# Reading a Protein Interface, One Swap at a Time

The target is a flavodoxin domain-containing protein from the Terrabacteria group, and the sequence shown may be only one domain of it. The binder is a minibinder of 84 residues. The site is a chemical mixture: greasy patches and aromatic rings lie among positively charged side chains, with an occasional acid nearby. A binder has to bury nonpolar surface here without leaving charges and polar groups poorly matched.

Every structure here is computed, and so is every outcome: read each effect on binding as a forecast from models, not a measurement.

Target sequence: MSKVTLLYASIHHNNTKKVVDYIKNNLNDEINVLDITKTKYCDLSNSEYIIFASGIYHGSMHQSIVKYINDTDLIDKKIILFYTCGLRYKDYVASLGKKLIKKNAKYIGSCYCRGHDTNGFIKKMGGIGKSHPNEKDCFKVLIKIKKLMKKY

Starting binder sequence: MEKTYKVAKYLSFKLVEKPDGRYDLWAYDENLDEEYEVLPDISKETLQMFLKGFFAEPERNGVEPSVEDADGEEVDVDDFKALN

Predicted complex (target, then binder):
Amino acid sequence: MSKVTLLYASIHHNNTKKVVDYIKNNLNDEINVLDITKTKYCDLSNSEYIIFASGIYHGSMHQSIVKYINDTDLIDKKIILFYTCGLRYKDYVASLGKKLIKKNAKYIGSCYCRGHDTNGFIKKMGGIGKSHPNEKDCFKVLIKIKKLMKKY
Amino acid sequence: MEKTYKVAKYLSFKLVEKPDGRYDLWAYDENLDEEYEVLPDISKETLQMFLKGFFAEPERNGVEPSVEDADGEEVDVDDFKALN
């Protein structure tokens, strides 16, 4: 039996929470979903898969996700990194993925979708991705997550 | 008039110049296999401000933009940046 724990941080525009709620309601596996910004402790002993989810802040995932990964024993856990962003011009999780491998986690992949972004120079232009994430985005993410879990 | 610019490893911009001198800016994300509108109906000044900010991003590395005209001919990326 596969047990999935999804730990998320969702700060602006509910971008990440929209997708997380969709995943919670549509993933057939047993899933435990926790807001990492409100949770001091999560027992991962029975979790085979861990999904970390957030938007992109200063070129990486939210620091609560990064700190949790730094501070937590993830040996042999199968990790998926999911993020929302306005434009994907680089692999925002490349270094975090390398960190997971160095900590002997089983980093099995990442996925992303568009979200409403009003940060930096984009704010002057009214933001980008205003209609995202949408249901098509959520479905594509769910399918990618299912694919990763089936393969690994 | 449409021009496409590869601006990162898996990301391209498509710039559509309209008869009134305004622009639509689109992106194509190769990883998602999606084309989407980034900034609709913007002035040349707004487009220039966006491009200046985008290329000033300190964490964007690796790929020099390449530019193709509507016939698929490669053009100098400095011409794209000189939209200014």

On the target, L87, F121, M125 and I128 supply nonpolar surface, Y89 and Y112 supply aromatic rings, and R88, K90, R114 and K140 carry positive charge. D137 is a nearby acid. In the starting model, binder residues L11 and F13 cover the target's L87, while binder F50 lies against the target's F121 and M125. Binder D29 and N31 hydrogen-bond to the target's Y112, and binder E34 forms a salt bridge with the target's K140.

Each candidate below applies its swaps to the parent sequence, meaning the best design so far.

## L11S and F50Y

Applied to the parent sequence, L11S on strand 2 and F50Y on helix 1 together strongly disfavor binding, by prediction. The parent sequence stays as it was. Before the swaps, binder L11 packs against the target's L87 and Y89, and binder F50 against F121 and M125. Afterwards the model settles on no reliable placement for either new side chain. Both swaps add a hydroxyl where the parent is purely nonpolar, which may be the trouble, but the pair cannot show which one matters more.

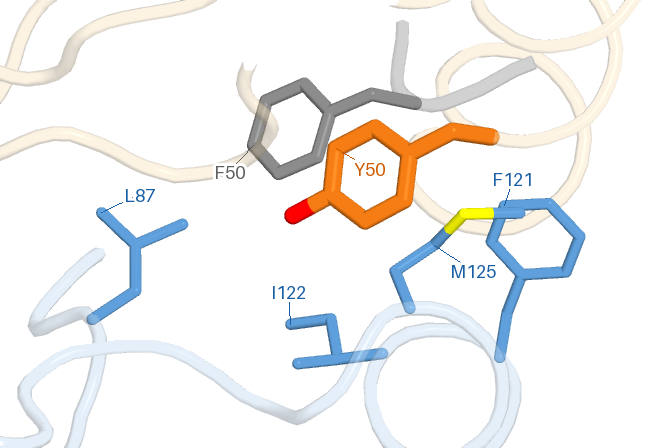
Close-up of the binder swap F50Y near target residues L87, F121, I122 and M125, with the old side chain gray, the new one orange and the target blue. Each close-up shows one of several predicted models, with close polar atoms joined by dashes; the text follows the consensus of the predictions, so the two can differ.

## Y10E

One would expect the Y10E variant, changed in a binder loop, to bind the target much more tightly than the parent sequence. The swap is carried forward. Binder Y10 makes only slight contact with the target's R88, whereas E10 forms a salt bridge with it. The likely reason is charge: an acid suits an arginine better than a neutral ring that hardly reaches it.

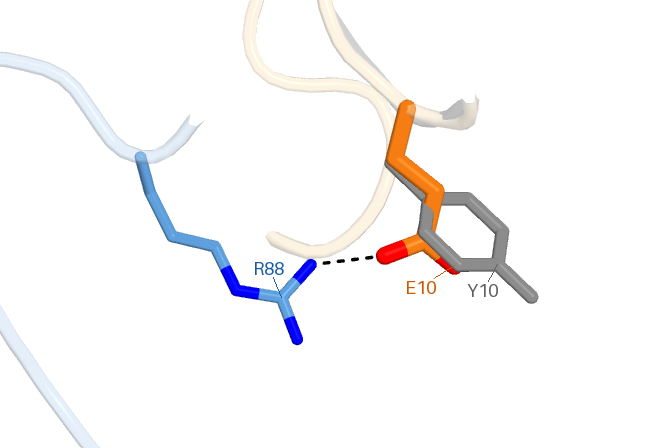
Close-up of the binder swap Y10E beside target residue R88.

## L32Y and V63I

Computed L32Y plus V63I, both in binder loops, vs. the parent sequence; outcome strongly negative for predicted binding. Neither swap is kept. Binder Y32 still packs on the target's Y112, as L32 did, and I63 gains packing on K90, which V63 only grazes. Meanwhile binder D29 loses its packing on Y112. Perhaps the larger tyrosine crowds its surroundings, though the two swaps arrive together and the blame cannot be divided.

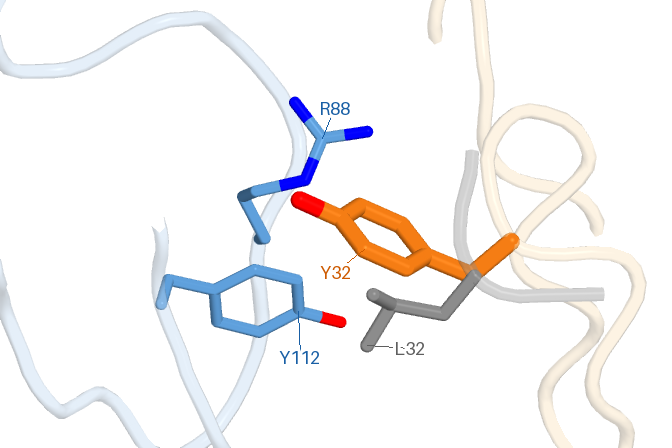
Close-up of the binder swap L32Y beside target residues R88 and Y112.

## K44R and P58A

Applied to the parent sequence, K44R and P58A, both on helix 1, strongly favor binding in the prediction. Both are carried forward. Binder residue 44 has no steady target contact before or after. Residue 58 packs on the target's Y89 either way, but nearby binder F54 gains packing on F121 and E57 gains packing on Y89, while T46 loses its packing on M125. Alanine is smaller than proline and lacks its rigid ring, which may let the neighbors settle closer. Still, the swaps were made together, so P58A cannot claim the gain alone.

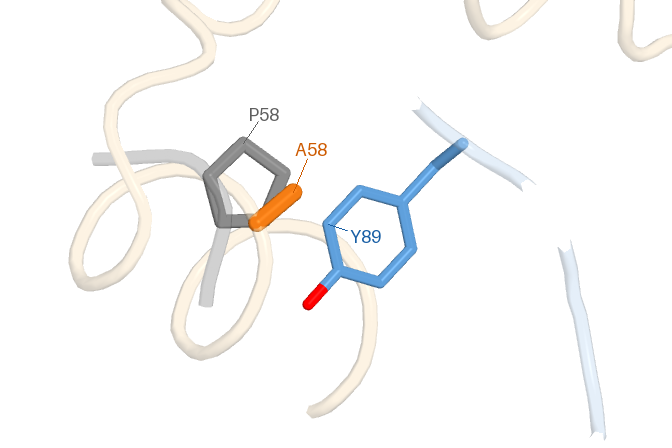
Close-up of the binder swap P58A beside target residue Y89.

## N31M

One would expect the N31M variant, changed in a binder loop, to bind the target more weakly than the parent sequence. It is not kept. Binder N31 hydrogen-bonds to the target's Y112 and packs on it. M31 keeps the packing and adds R88 and C111, but loses the hydrogen bond. Elsewhere, binder D29 gains a salt bridge with R88, E10 packs on R88, L32 packs on R114, and E34 moves out of the neighborhood of D137. A longer list of contacts does not rescue the prediction. A plausible reason is that methionine's nonpolar side chain cannot replace the amide's hydrogen bond.

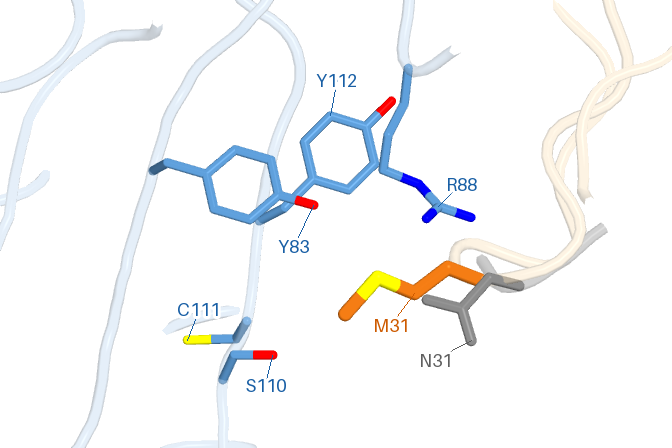
Close-up of the binder swap N31M among target residues Y83, R88, S110, C111 and Y112.

## E10Y and A58V

Computed E10Y plus A58V vs. the parent sequence; outcome negative for predicted binding. Neither is kept. E10Y puts back the starting tyrosine, and the binder's salt bridge with the target's R88 shrinks to a slight touch. V58 packs on Y89 just as A58 does. The side chain of binder N61 gains a hydrogen bond to the backbone of G59, while V63 loses its packing on Y89. The lost charge pairing fits the decline, but how much A58V contributes stays open.

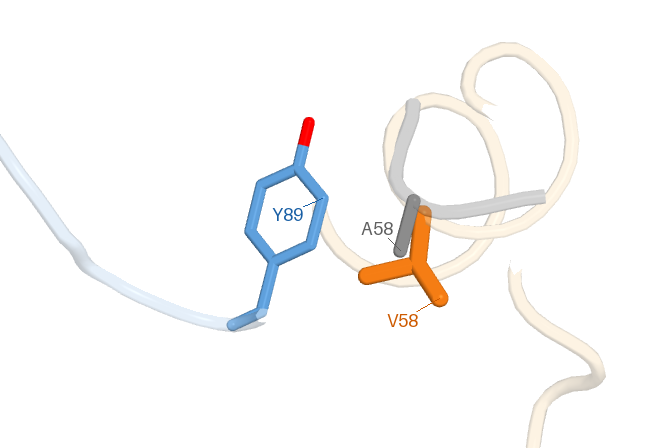
Close-up of the binder swap A58V beside target residue Y89.

## Y36W

Applied to the parent sequence, Y36W on strand 4 is predicted to be binding-neutral. The parent sequence keeps its tyrosine. Binder Y36 packs on the target's L87 and R114; W36 holds on to R114 but gives up L87. Both side chains are large and aromatic, which may be enough to keep the balance even.

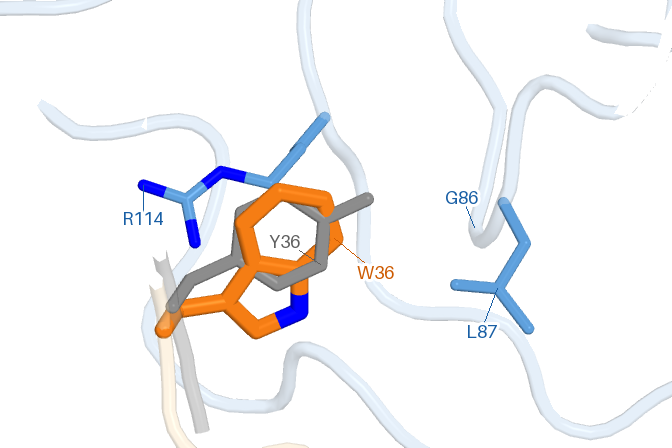
Close-up of the binder swap Y36W among target residues G86, L87 and R114.

## L32K

One would expect the L32K variant, changed in a binder loop, to bind the target far more weakly than the parent sequence. It is not kept. Binder L32 packs on the target's Y112, while K32 is given no dependable position in the model, so its contacts cannot be read. The probable problem is charge: lysine replaces a nonpolar side chain with a positive one, in a region that already holds the target's R88 and R114.

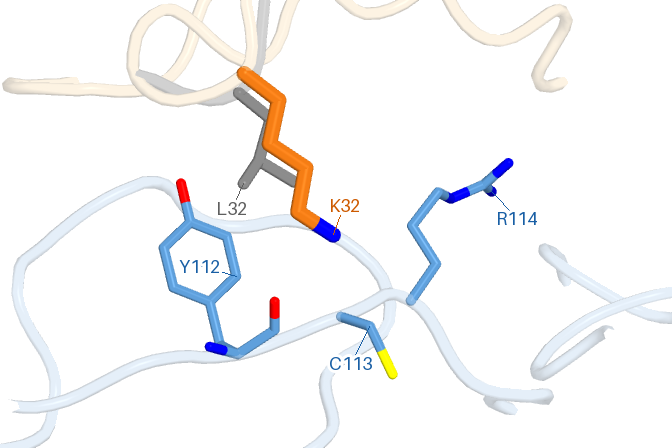
Close-up of the binder swap L32K, laid onto the earlier design's pose, beside target residues Y112, C113 and R114.

## D29N and E37D

Computed D29N on strand 3 plus E37D on strand 4 vs. the parent sequence; outcome strongly negative for predicted binding. Neither is kept. Binder N29 retains the hydrogen bond to the target's Y112 but loses the packing that D29 had there. E37 only brushes R114, and the shorter D37 has no steady contact. D29N also removes a negative charge from a binder face that meets several positive target residues, which may hurt. The separate shares remain unknown.

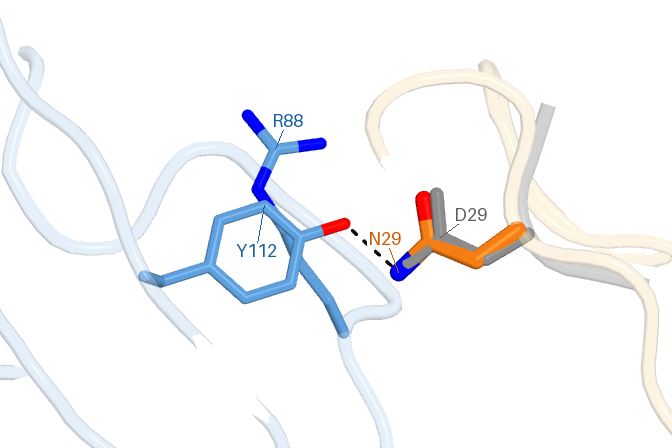
Close-up of the binder swap D29N beside target residues R88 and Y112.

## A58S

Applied to the parent sequence, A58S on helix 1 is binding-neutral, according to the prediction. Alanine stays. Both binder A58 and S58 pack on the target's Y89. Serine is nearly as small as alanine, so the contact probably has room for its extra hydroxyl.

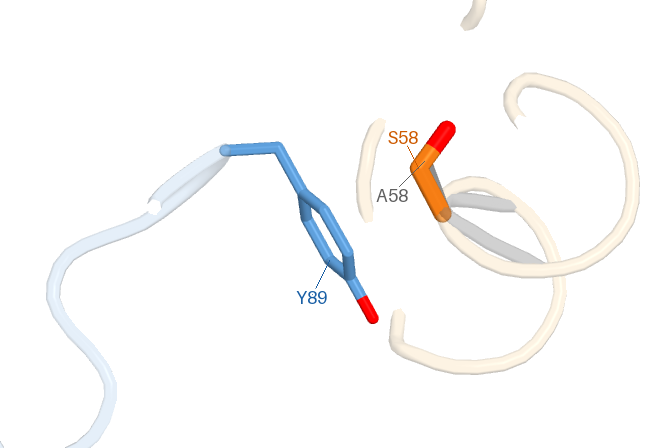
Close-up of the binder swap A58S beside target residue Y89.

## T46I

One would expect the T46I variant, changed on helix 1, to bind the target just as tightly as the parent sequence. Threonine stays. Binder T46 has only a glancing contact with the target's M125, and so does I46. Extra nonpolar bulk seems to bring little when it buries no more of the target.

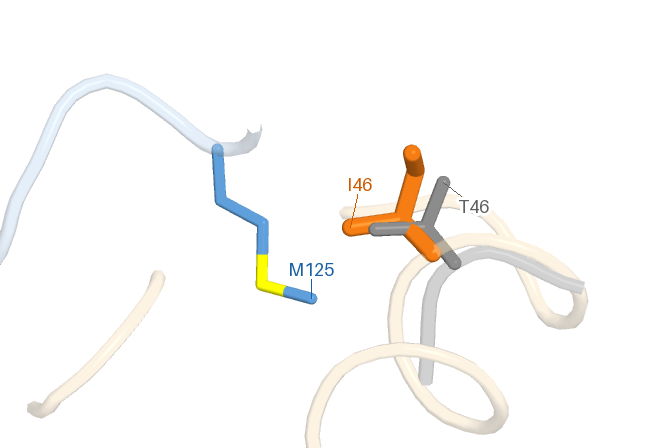
Close-up of the binder swap T46I beside target residue M125.

## F50L

Computed F50L, on helix 1, vs. the parent sequence; outcome strongly negative for predicted binding. Phenylalanine stays. Binder L50 still packs on the target's F121 and M125, as F50 does, yet binder E57 and N61 both lose hydrogen bonds to Y89. Leucine is smaller and has no aromatic ring, so it may support this part of the interface less well even while touching the same residues.

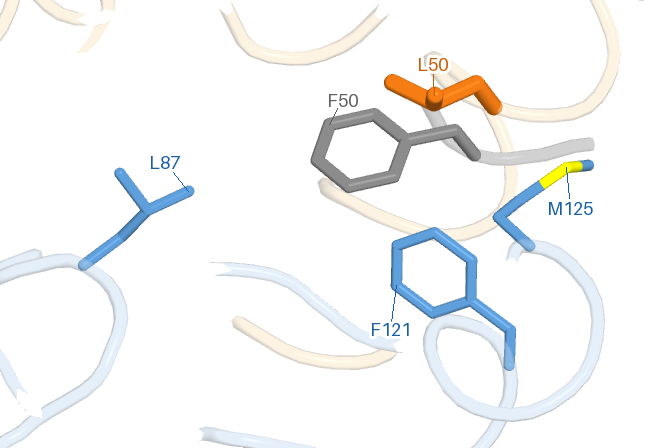
Close-up of the binder swap F50L among target residues L87, F121 and M125.

## M49F

Applied to the parent sequence, M49F on helix 1 is expected to be binding-neutral. Methionine stays. Binder M49 barely meets the target's M125, while F49 packs on both K124 and M125. The side chain of binder N61 also gains a hydrogen bond to the backbone of G59, but F54 loses its packing on F121. The gains and the loss may simply offset each other.

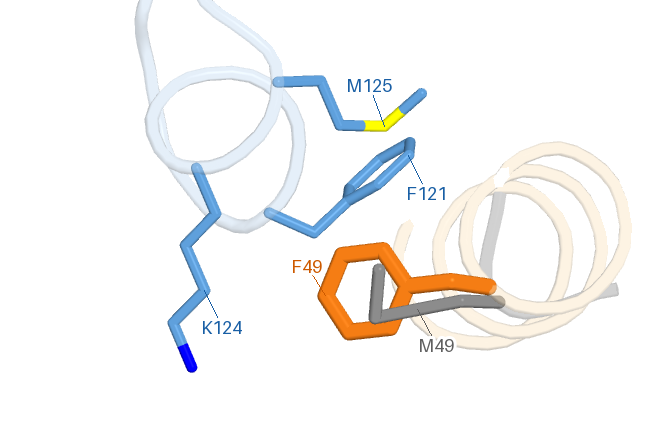
Close-up of the binder swap M49F among target residues F121, K124 and M125.

## Y23W and Y36F

One would expect the variant with Y23W on strand 3 and Y36F on strand 4 to bind the target about as tightly as the parent sequence. Neither is adopted. Binder residue 23 has no steady target contact with either side chain. F36 packs on the target's L87 and R114, just as Y36 does, which suggests that the ring matters more there than the hydroxyl.

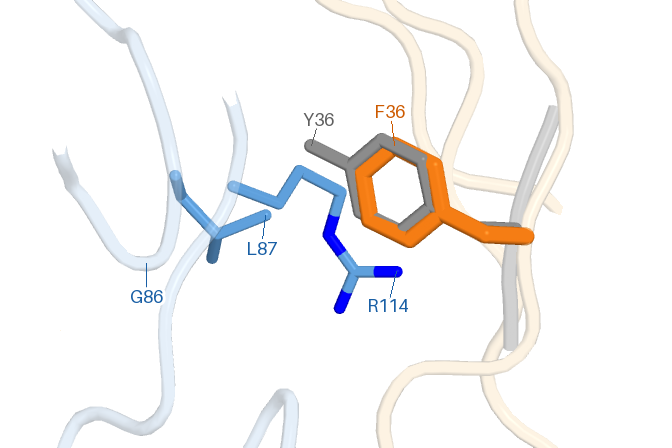
Close-up of the binder swap Y36F, made together with Y23W, among target residues G86, L87 and R114.

## Y36F and A58M

Computed Y36F on strand 4 plus A58M on helix 1 vs. the parent sequence; outcome flat for predicted binding. Neither is adopted. Binder F36 again keeps the packing on the target's L87 and R114, and M58 packs on Y89 as A58 does. Methionine's extra length seems to be tolerated without a visible benefit, at least in this pairing.

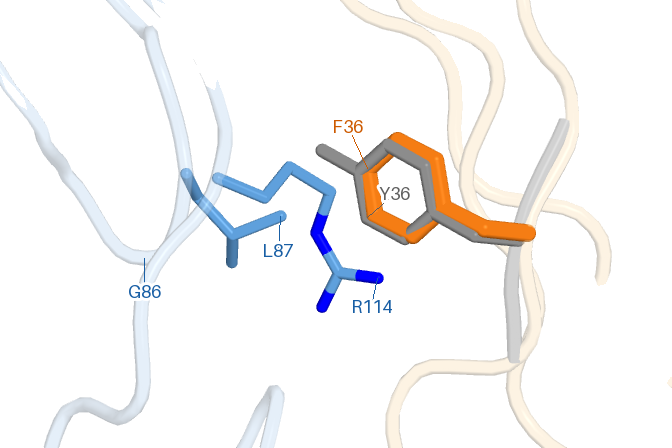
Close-up of the binder swap Y36F, made together with A58M, among target residues G86, L87 and R114.

## L11P

Applied to the parent sequence, L11P on strand 2 strongly disfavors binding, by prediction. Leucine stays. Binder L11 packs on the target's L87 and Y89, whereas P11 only skims R88. Binder A8 loses its packing on Y89, F54 its packing on L87, and E57 its hydrogen bond to Y89. New packing by T46 on M125 and by M49 on K124 does not make up for this. Proline is smaller and more rigid than leucine, and probably cannot fill the same nonpolar space.

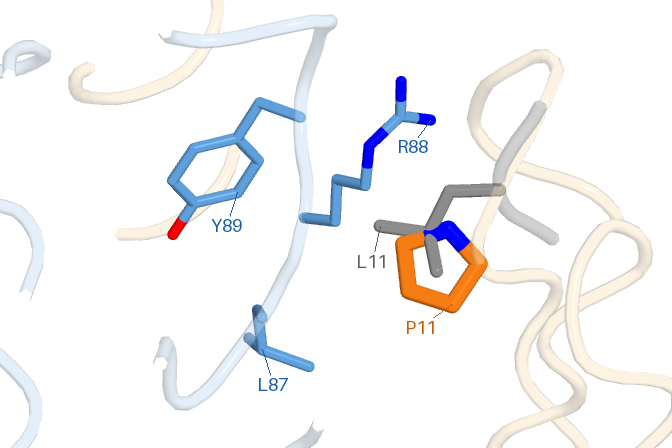
Close-up of the binder swap L11P among target residues L87, R88 and Y89.

## The Design That Remains

The overall best is the starting binder with Y10E, K44R and P58A. It is predicted to bind far better than the start, though whether it binds at all is unknown.

Final binder sequence: MEKTYKVAKELSFKLVEKPDGRYDLWAYDENLDEEYEVLPDISRETLQMFLKGFFAEAERNGVEPSVEDADGEEVDVDDFKALN

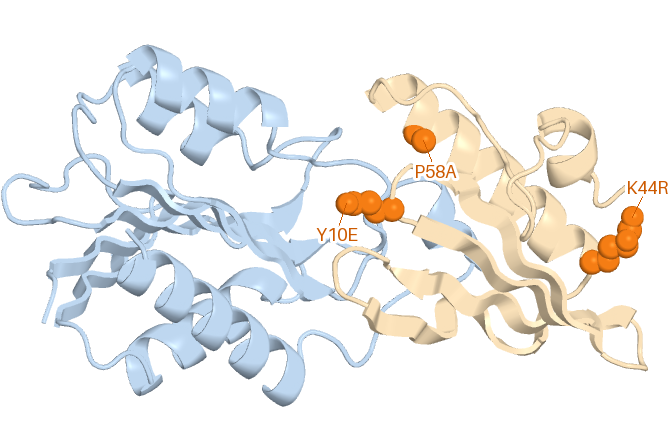
The whole final complex, with the target pale blue, the binder pale orange and the side chains that differ from the start shown as orange spheres.

## What This Target Wants from a Binder

The predictions favor an acid at binder position 10, where E10 pairs with the target's R88. They favor a nonpolar side chain at position 11, against L87 and Y89: proline alone fails there, and serine fails in company with F50Y. At position 50, phenylalanine is preferred over leucine against F121 and M125; tyrosine was tried only alongside L11S, so its own effect is unclear.

Around the target's Y112, the predictions favor keeping N31, whose hydrogen bond is not replaced by methionine's extra packing, and L32, where lysine is strongly disfavored. Tyrosine at 32 and asparagine at 29 also look poor, but each came with a second swap.

Position 36 wants an aromatic ring and accepts tyrosine, tryptophan or phenylalanine. Position 58, against Y89, accepts alanine or serine, and methionine when paired with Y36F; valine remains uncertain. Positions 46 and 49 have shown little sensitivity so far.

What to avoid, then, is positive charge at position 32, lost nonpolar cover at position 11, and any trade of a well-placed polar contact for mere bulk. Counting contacts is not enough: the predictions reward those whose chemistry matches the target.